# Mutating a minibinder against an SsgA family regulator

The target is an SsgA family sporulation/cell division regulator from Nocardiopsis.

Target sequence: MVQNTPAQPITHHIVGMLIGPPDTLVTLALSYDAADPYTASLVFPATEGHPDGVVWDIDRGTLAQGLTRPAGDGDVRVAPHTRHGRNPRASRGIALDFFGPGQFARMVLNQTDLTRFLADTYEAVPSGTEPTRLDVDDTIARLLGAA

Starting binder: MIKFETKYGEVEIDRSYDGDDYILRVKYKGQWYQVPKTIADLLYDDDIDSWTVDQLKRNFENIIPYLIPIN

Co-folded model of the target and the binder:
Amino acid sequence: MVQNTPAQPITHHIVGMLIGPPDTLVTLALSYDAADPYTASLVFPATEGHPDGVVWDIDRGTLAQGLTRPAGDGDVRVAPHTRHGRNPRASRGIALDFFGPGQFARMVLNQTDLTRFLADTYEAVPSGTEPTRLDVDDTIARLLGAA
Amino acid sequence: MIKFETKYGEVEIDRSYDGDDYILRVKYKGQWYQVPKTIADLLYDDDIDSWTVDQLKRNFENIIPYLIPIN
Repeated sequence: MVQNTPAQPITHHIVGMLIGPPDTLVTLALSYDAADPYTASLVFPATEGHPDGVVWDIDRGTLAQGLTRPAGDGDVRVAPHTRHGRNPRASRGIALDFFGPGQFARMVLNQTDLTRFLADTYEAVPSGTEPTRLDVDDTIARLLGAA
Repeated sequence: MIKFETKYGEVEIDRSYDGDDYILRVKYKGQWYQVPKTIADLLYDDDIDSWTVDQLKRNFENIIPYLIPIN
């Protein structure tokens, strides 16, 4: 049995492009907590439209898969973002599309930033070992309390 | 050599060869900095164009914390 101090979330601060109009460089955090081992989060600071900030959750596996080929479901899509007619040496962007009720948002993030973040998360919680990290009783209690 | 005005004063940009690849540099408050490659790659493919300059101009405040001093 491994005994740990409560682990800090893995957090990488990066810059991405929020697709407009206008296209806007934004700072955000990529966050992963081993206690919720299937979820990666994009954490956005407060903006004019969202004074408390915004958190977008995504399945870690979907995010990893989307680095090389389109992945996702009806609410979230991750795919390589290839600019037409561009220099083939340019670092590849990754498009993250979020579909909410009456809203849509697209971020383009650098593949290297995502790869570094995901590598850290998979070092901490290897693929296929996620069930060993779940606190099922606590999760059930939270769900019942939220009702 | 490309220069533009921001609310933080004049910013100058160019590309410099680091022995492996070209890097995007900015001169800000009298000092040269590298824009990290992961950010620079969001801004241009081959050459710095007017769109690149517009993104830097509009968004400079957001990249300041990530600038890497050049000695």

Nothing here is measured in a lab: every structure and every effect comes from a computational prediction.

Candidate 1. The first mutation is N59->F, in the binder's third helix, where the asparagine rests against target T24 and L25 and hydrogen bonds to the L25 backbone. The result is a large predicted loss. No reliable bound arrangement emerges, probably because a bulky ring cannot replace a small amide that pairs with exposed backbone.

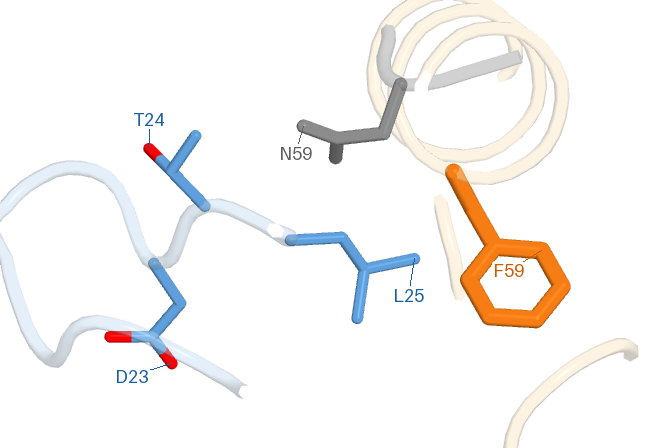
N59->F beside target D23, T24 and L25, with the old side chain in gray, the new one in orange and target residues in blue. Throughout, dashed lines are the polar contacts of just the one model drawn; only those that persist from model to model count as bonds in the text.

Candidate 2. Y66->F removes the hydroxyl from a third-helix ring that lies against target V15. This brings a predicted gain. The phenylalanine now covers target H13, I14 and V15, suggesting that a fully nonpolar ring settles better on this strand. Elsewhere, binder D41 picks up contacts with target A90 and S91. This candidate becomes the template, the design on which further mutations are made.

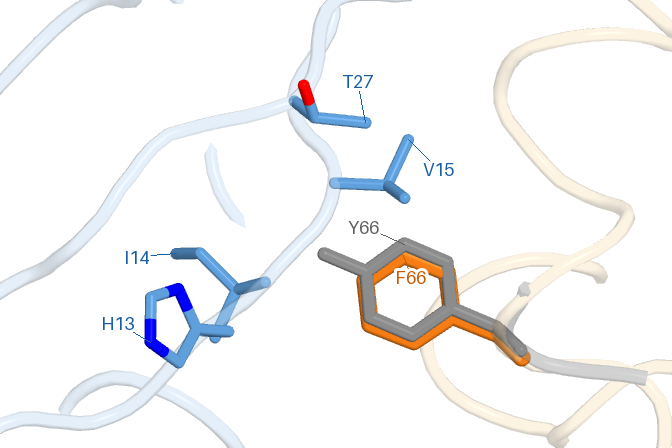
Y66->F with target H13, I14, V15 and T27.

Candidate 3. D20->I, L42->F and I63->M come together. Loop residue D20 grazes target R89, first-helix L42 sits on target V15, G16 and V108, and third-helix I63 brushes target L25. The combination gives a predicted loss. F42 gives up V15 but reaches target M17, L25 and L109, while I20 and M63 make no lasting contact. The larger ring may disturb the fit, but its effect cannot be separated from the others.

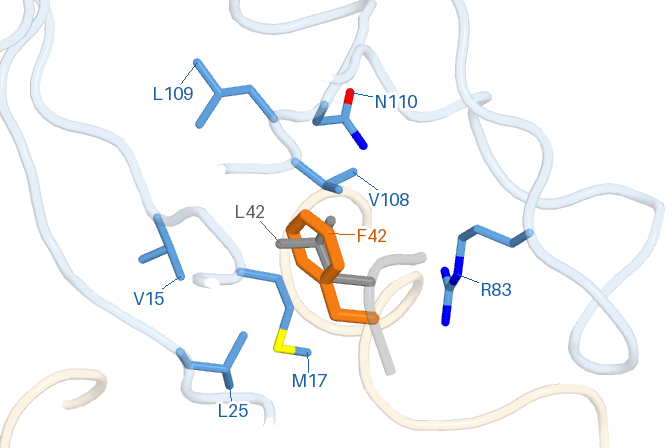
L42->F among target V15, M17, L25, V108 and L109.

Candidate 4. Q55->E puts a charge on a third-helix residue that only skims target M17, D23 and T24. A large predicted loss follows, and the model finds no convincing complex. In this template's pose, the new carboxylate may lie too close to the acidic target D23.

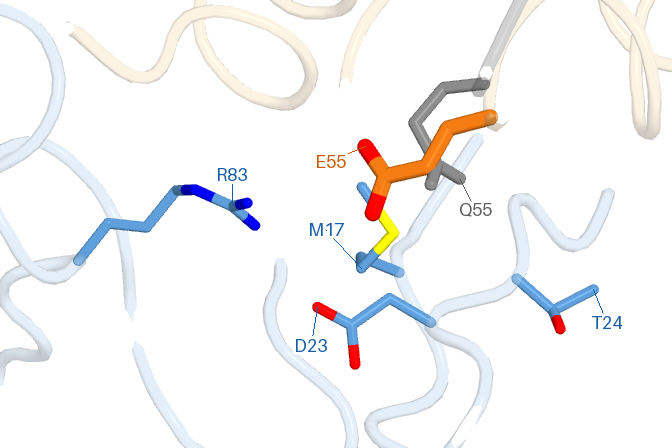
Q55->E near target M17, D23, T24 and R83.

Candidate 5. R58->Y replaces a third-helix arginine that leans on target P22 and hydrogen bonds to the backbone of target D23. It comes out as a predicted loss. The tyrosine lies against target P22 and T24 but forms no such bond, and binder D41 loses its hydrogen bonds to target S91. The added packing apparently fails to repay those polar contacts.

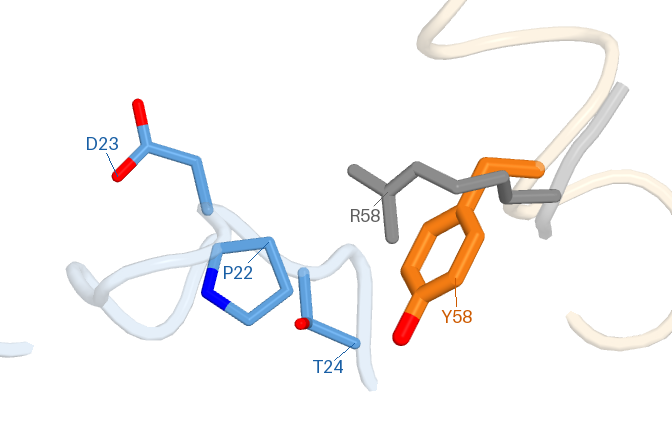
R58->Y with target P22, D23 and T24.

Candidate 6. This candidate combines Y44->D in a loop, D47->E in the second helix and Q55->E. Neither Y44 nor D47 has a steady target contact, and Q55 skims target M17, D23 and T24. Together they produce a large predicted gain, and the binder shifts its pose. E47 lies against target M17 and forms a salt bridge with target R83, despite approaching the like-charged D23. D44 lightly touches target R83, R86 and R89, E55 rests on target P22, and binder D21 and D41 pair with target R92. Added negative charge plausibly suits this arginine-rich surface, though no single mutation can take the credit. Q55->E, costly alone, is accommodated in this setting, and all three mutations enter the template.

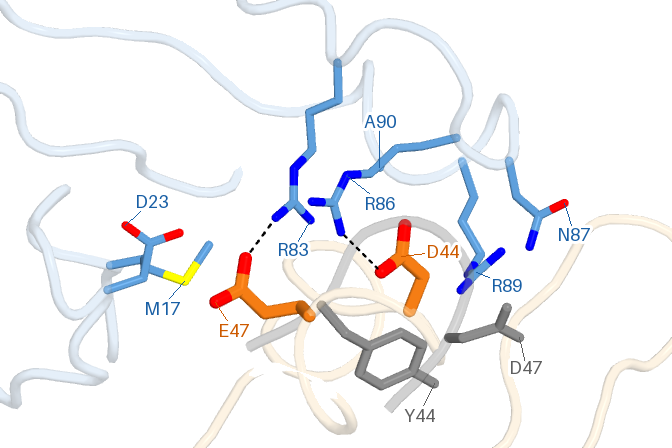
D47->E and Y44->D near target M17, D23, R83, R86 and R89, with the old binder superimposed on the new pose.

Candidate 7. The mutations are D21->F, D46->Q and W51->V. D21, on the third strand, pairs with target R92, and second-helix D46 grazes target G85 and R86. Loop residue W51 packs against target L25 and hydrogen bonds to the target D23 backbone. The predicted loss is large. The pose moves, F21 and V51 fall out of contact, and Q46 only brushes R86. Valine lacks tryptophan's reach and its hydrogen bond donor, which may account for part of the cost.

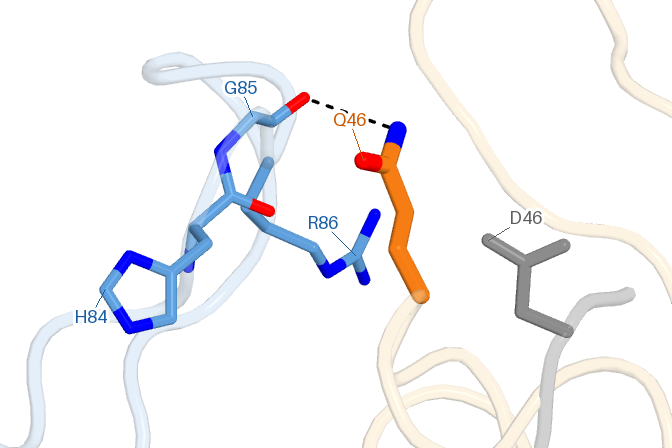
D46->Q by target H84, G85 and R86, with the old binder superimposed on the new pose.

Candidate 8. D21->E and Y22->F alter the third strand, where D21 pairs with target R92 and Y22 grazes target R89. E47->W replaces the glutamate that touches target M17 and D23 and pairs with target R83. The set brings a large predicted loss. E21 and F22 hold no contacts, and W47 keeps only M17. An uncharged ring cannot form the R83 salt bridge, a plausible contributor.

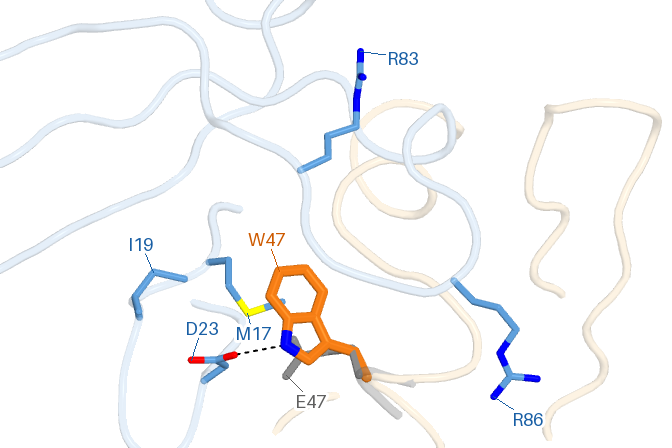
E47->W with target M17, I19, D23, R83 and R86.

Candidate 9. Here Y17->D joins E55->F and F66->V. Second-strand Y17 brushes target R89, E55 rests on target P22, and F66 covers target H13, I14, V15 and T27. They yield a large predicted loss, with no dependable placement of the binder. Valine is probably too short to span the patch under F66, although the other mutations may share the blame.

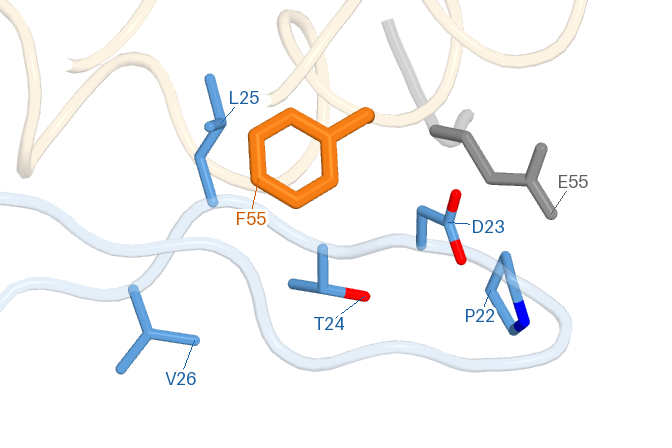
E55->F superimposed on the template's pose, beside target P22, D23, T24 and L25.

Candidate 10. Y17->R and Y22->E replace tyrosines at the edge of target R89, while W51->F changes the ring that contacts target L25 and the target D23 backbone. The outcome is a large predicted loss. R17 and E22 make no steady contact, and F51 merely grazes target R83. Like valine, phenylalanine lacks the indole NH, so a ring alone may not suffice here, though the mutation is not tested separately.

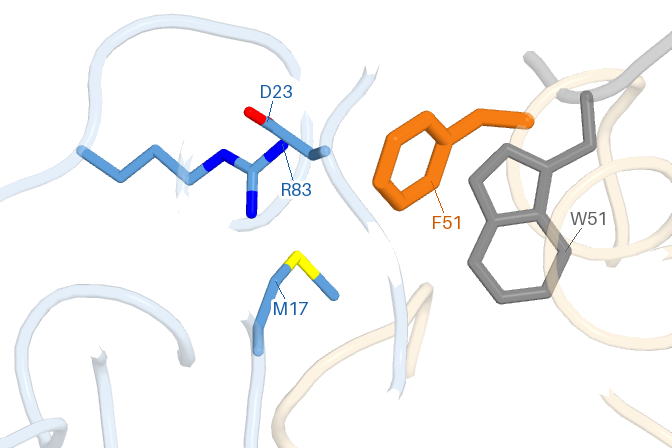
W51->F near target M17, D23 and R83, with the old binder superimposed on the new pose.

Candidate 11. Y22->F, at the residue grazing target R89, accompanies T38->R and L42->F in the first helix. T38 packs against target N110, T112 and D113, with a backbone hydrogen bond to N110. L42 sits on target G16 and V108, with a backbone hydrogen bond to target R83. A large predicted loss results. F22 makes no contact, R38 only skims N110 and D113, and F42 spreads over more of the target, but neither backbone bond survives. Bigger side chains may keep this helix from seating closely.

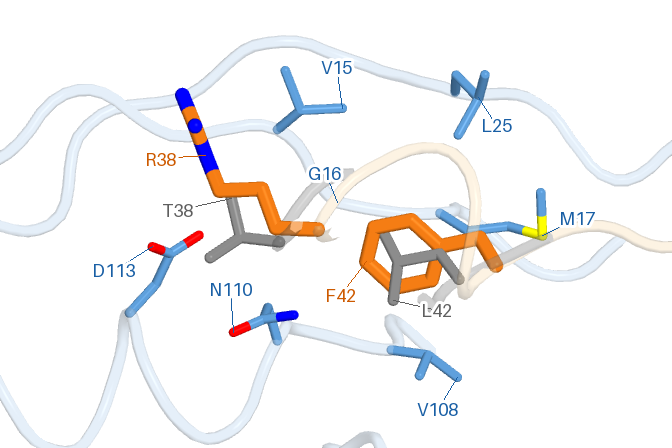
L42->F and T38->R with target V15, G16, M17, L25, V108, N110 and D113.

Candidate 12. Y17->E, D44->Y and N59->Q are combined. Y17 grazes target R89, D44 lies by target R83, R86 and R89, and N59 hydrogen bonds to the target L25 backbone. This is a large predicted loss, leaving the binder's position unresolved. Removing an acid near the arginines could be responsible, as could lengthening the amide that meets L25.

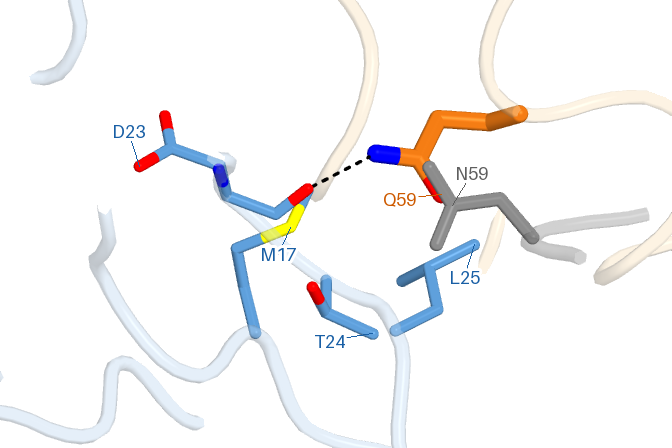
N59->Q beside target M17, D23, T24 and L25.

Candidate 13. D21->Q neutralizes the third-strand aspartate paired with target R92. The prediction is essentially unchanged, and the template stays. Q21 leaves the interface and binder D41 also loses its R92 salt bridge, while binder D20 pairs with target R89. These exposed charge pairs appear interchangeable, so their loss probably does not explain candidates 7 and 8.

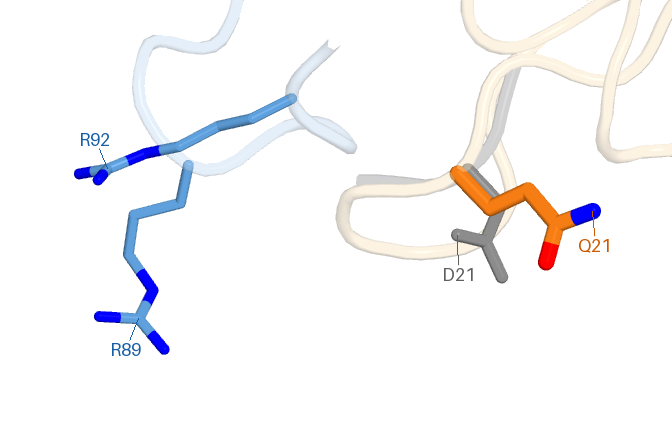
D21->Q with target R89 and R92.

Candidate 14. F66->L swaps the ring on target H13, I14, V15 and T27 for a branched aliphatic side chain. On its own, it causes a large predicted loss. No trustworthy complex is found, which suggests that this patch needs a broad, flat ring and not just a hydrophobic residue.

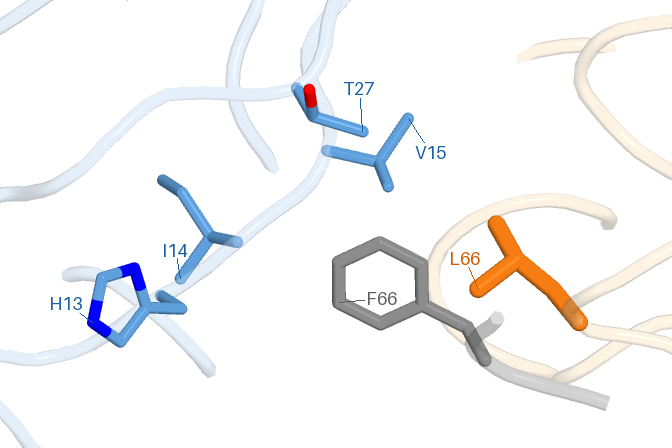
F66->L with target H13, I14, V15 and T27.

Candidate 15. D41->N removes the charge from a first-helix residue that lies against target R92 and forms a salt bridge with it. The model gives a large predicted loss and cannot place the binder with confidence. Candidate 13 loses that bridge harmlessly, so the general attraction to nearby target arginines may matter more than one pairing.

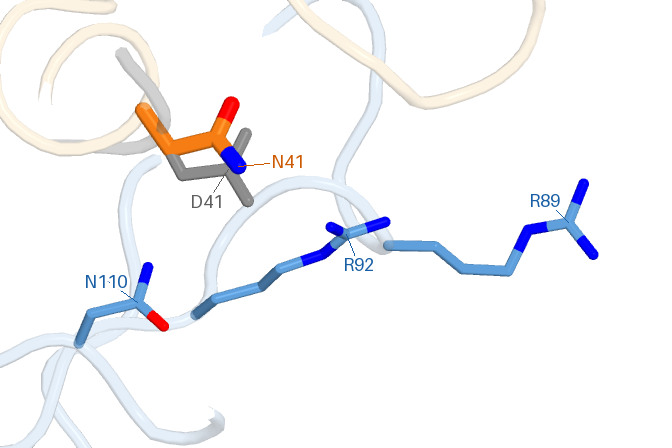
D41->N near target R89, R92 and N110.

Candidate 16. D20->Y changes a loop residue that only brushes target R89. The effect is a large predicted loss, with no settled binding mode. Such slight contact does not explain the result, though the lost negative charge or an altered loop might.

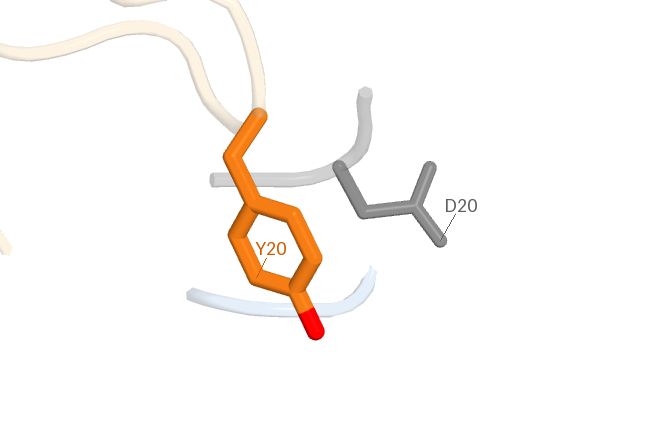
D20->Y superimposed on the template's pose, with no target residue close enough to draw.

Candidate 17. K37->D reverses a first-helix charge lying near the like-charged target R92. It comes with E55->F and F66->V, at residues that rest on target P22 and on target H13, I14, V15 and T27, respectively. The three give a large predicted loss and no credible complex. The last two mutations also appear in candidate 9, so any benefit from relieving the repulsion could be masked.

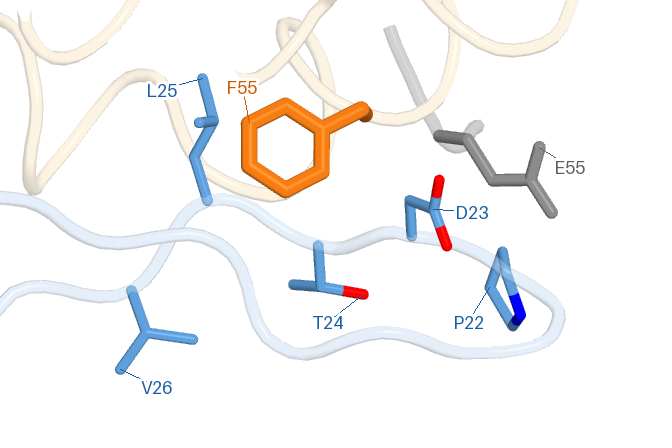
E55->F superimposed on the template's pose, near target P22, D23, T24 and L25.

The best design is candidate 6, which carries Y44->D, D47->E, Q55->E and Y66->F. It shows a large predicted gain over the start, with a confidently modelled interface.

Final binder: MIKFETKYGEVEIDRSYDGDDYILRVKYKGQWYQVPKTIADLLDDDEIDSWTVDELKRNFENIIPFLIPIN

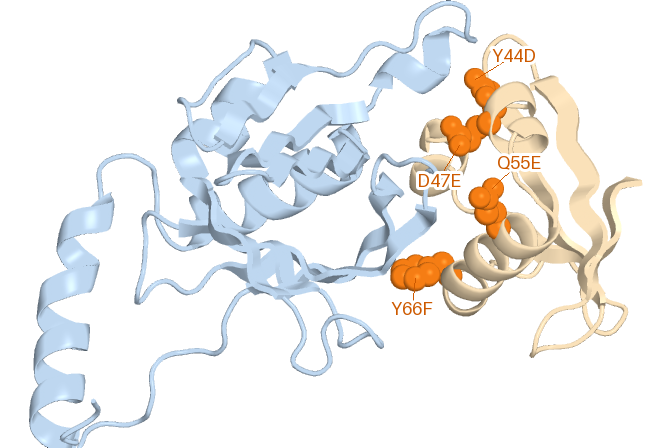
The final complex, with the target in pale blue, the binder in pale orange and the mutated side chains as orange spheres.

Against this target, the predictions favor phenylalanine at binder position 66, covering target H13, I14, V15 and T27. They favor keeping the compact T38 and L42 against the target surface around G16, V108 and N110. Along target P22 to L25, they prefer binder side chains that can hydrogen bond to backbone: N59, probably W51 and, in the earlier pose, R58. Facing the target's arginines from R83 to R92, they favor acids, with D41 and D20 supported by single mutations, D44 and E47 supported as part of a group, and D21 replaceable by glutamine. They disfavor shrinking the ring at 66, adding bulk at 59 or probably at 38 and 42, and introducing E55 without the accompanying acids at 44 and 47.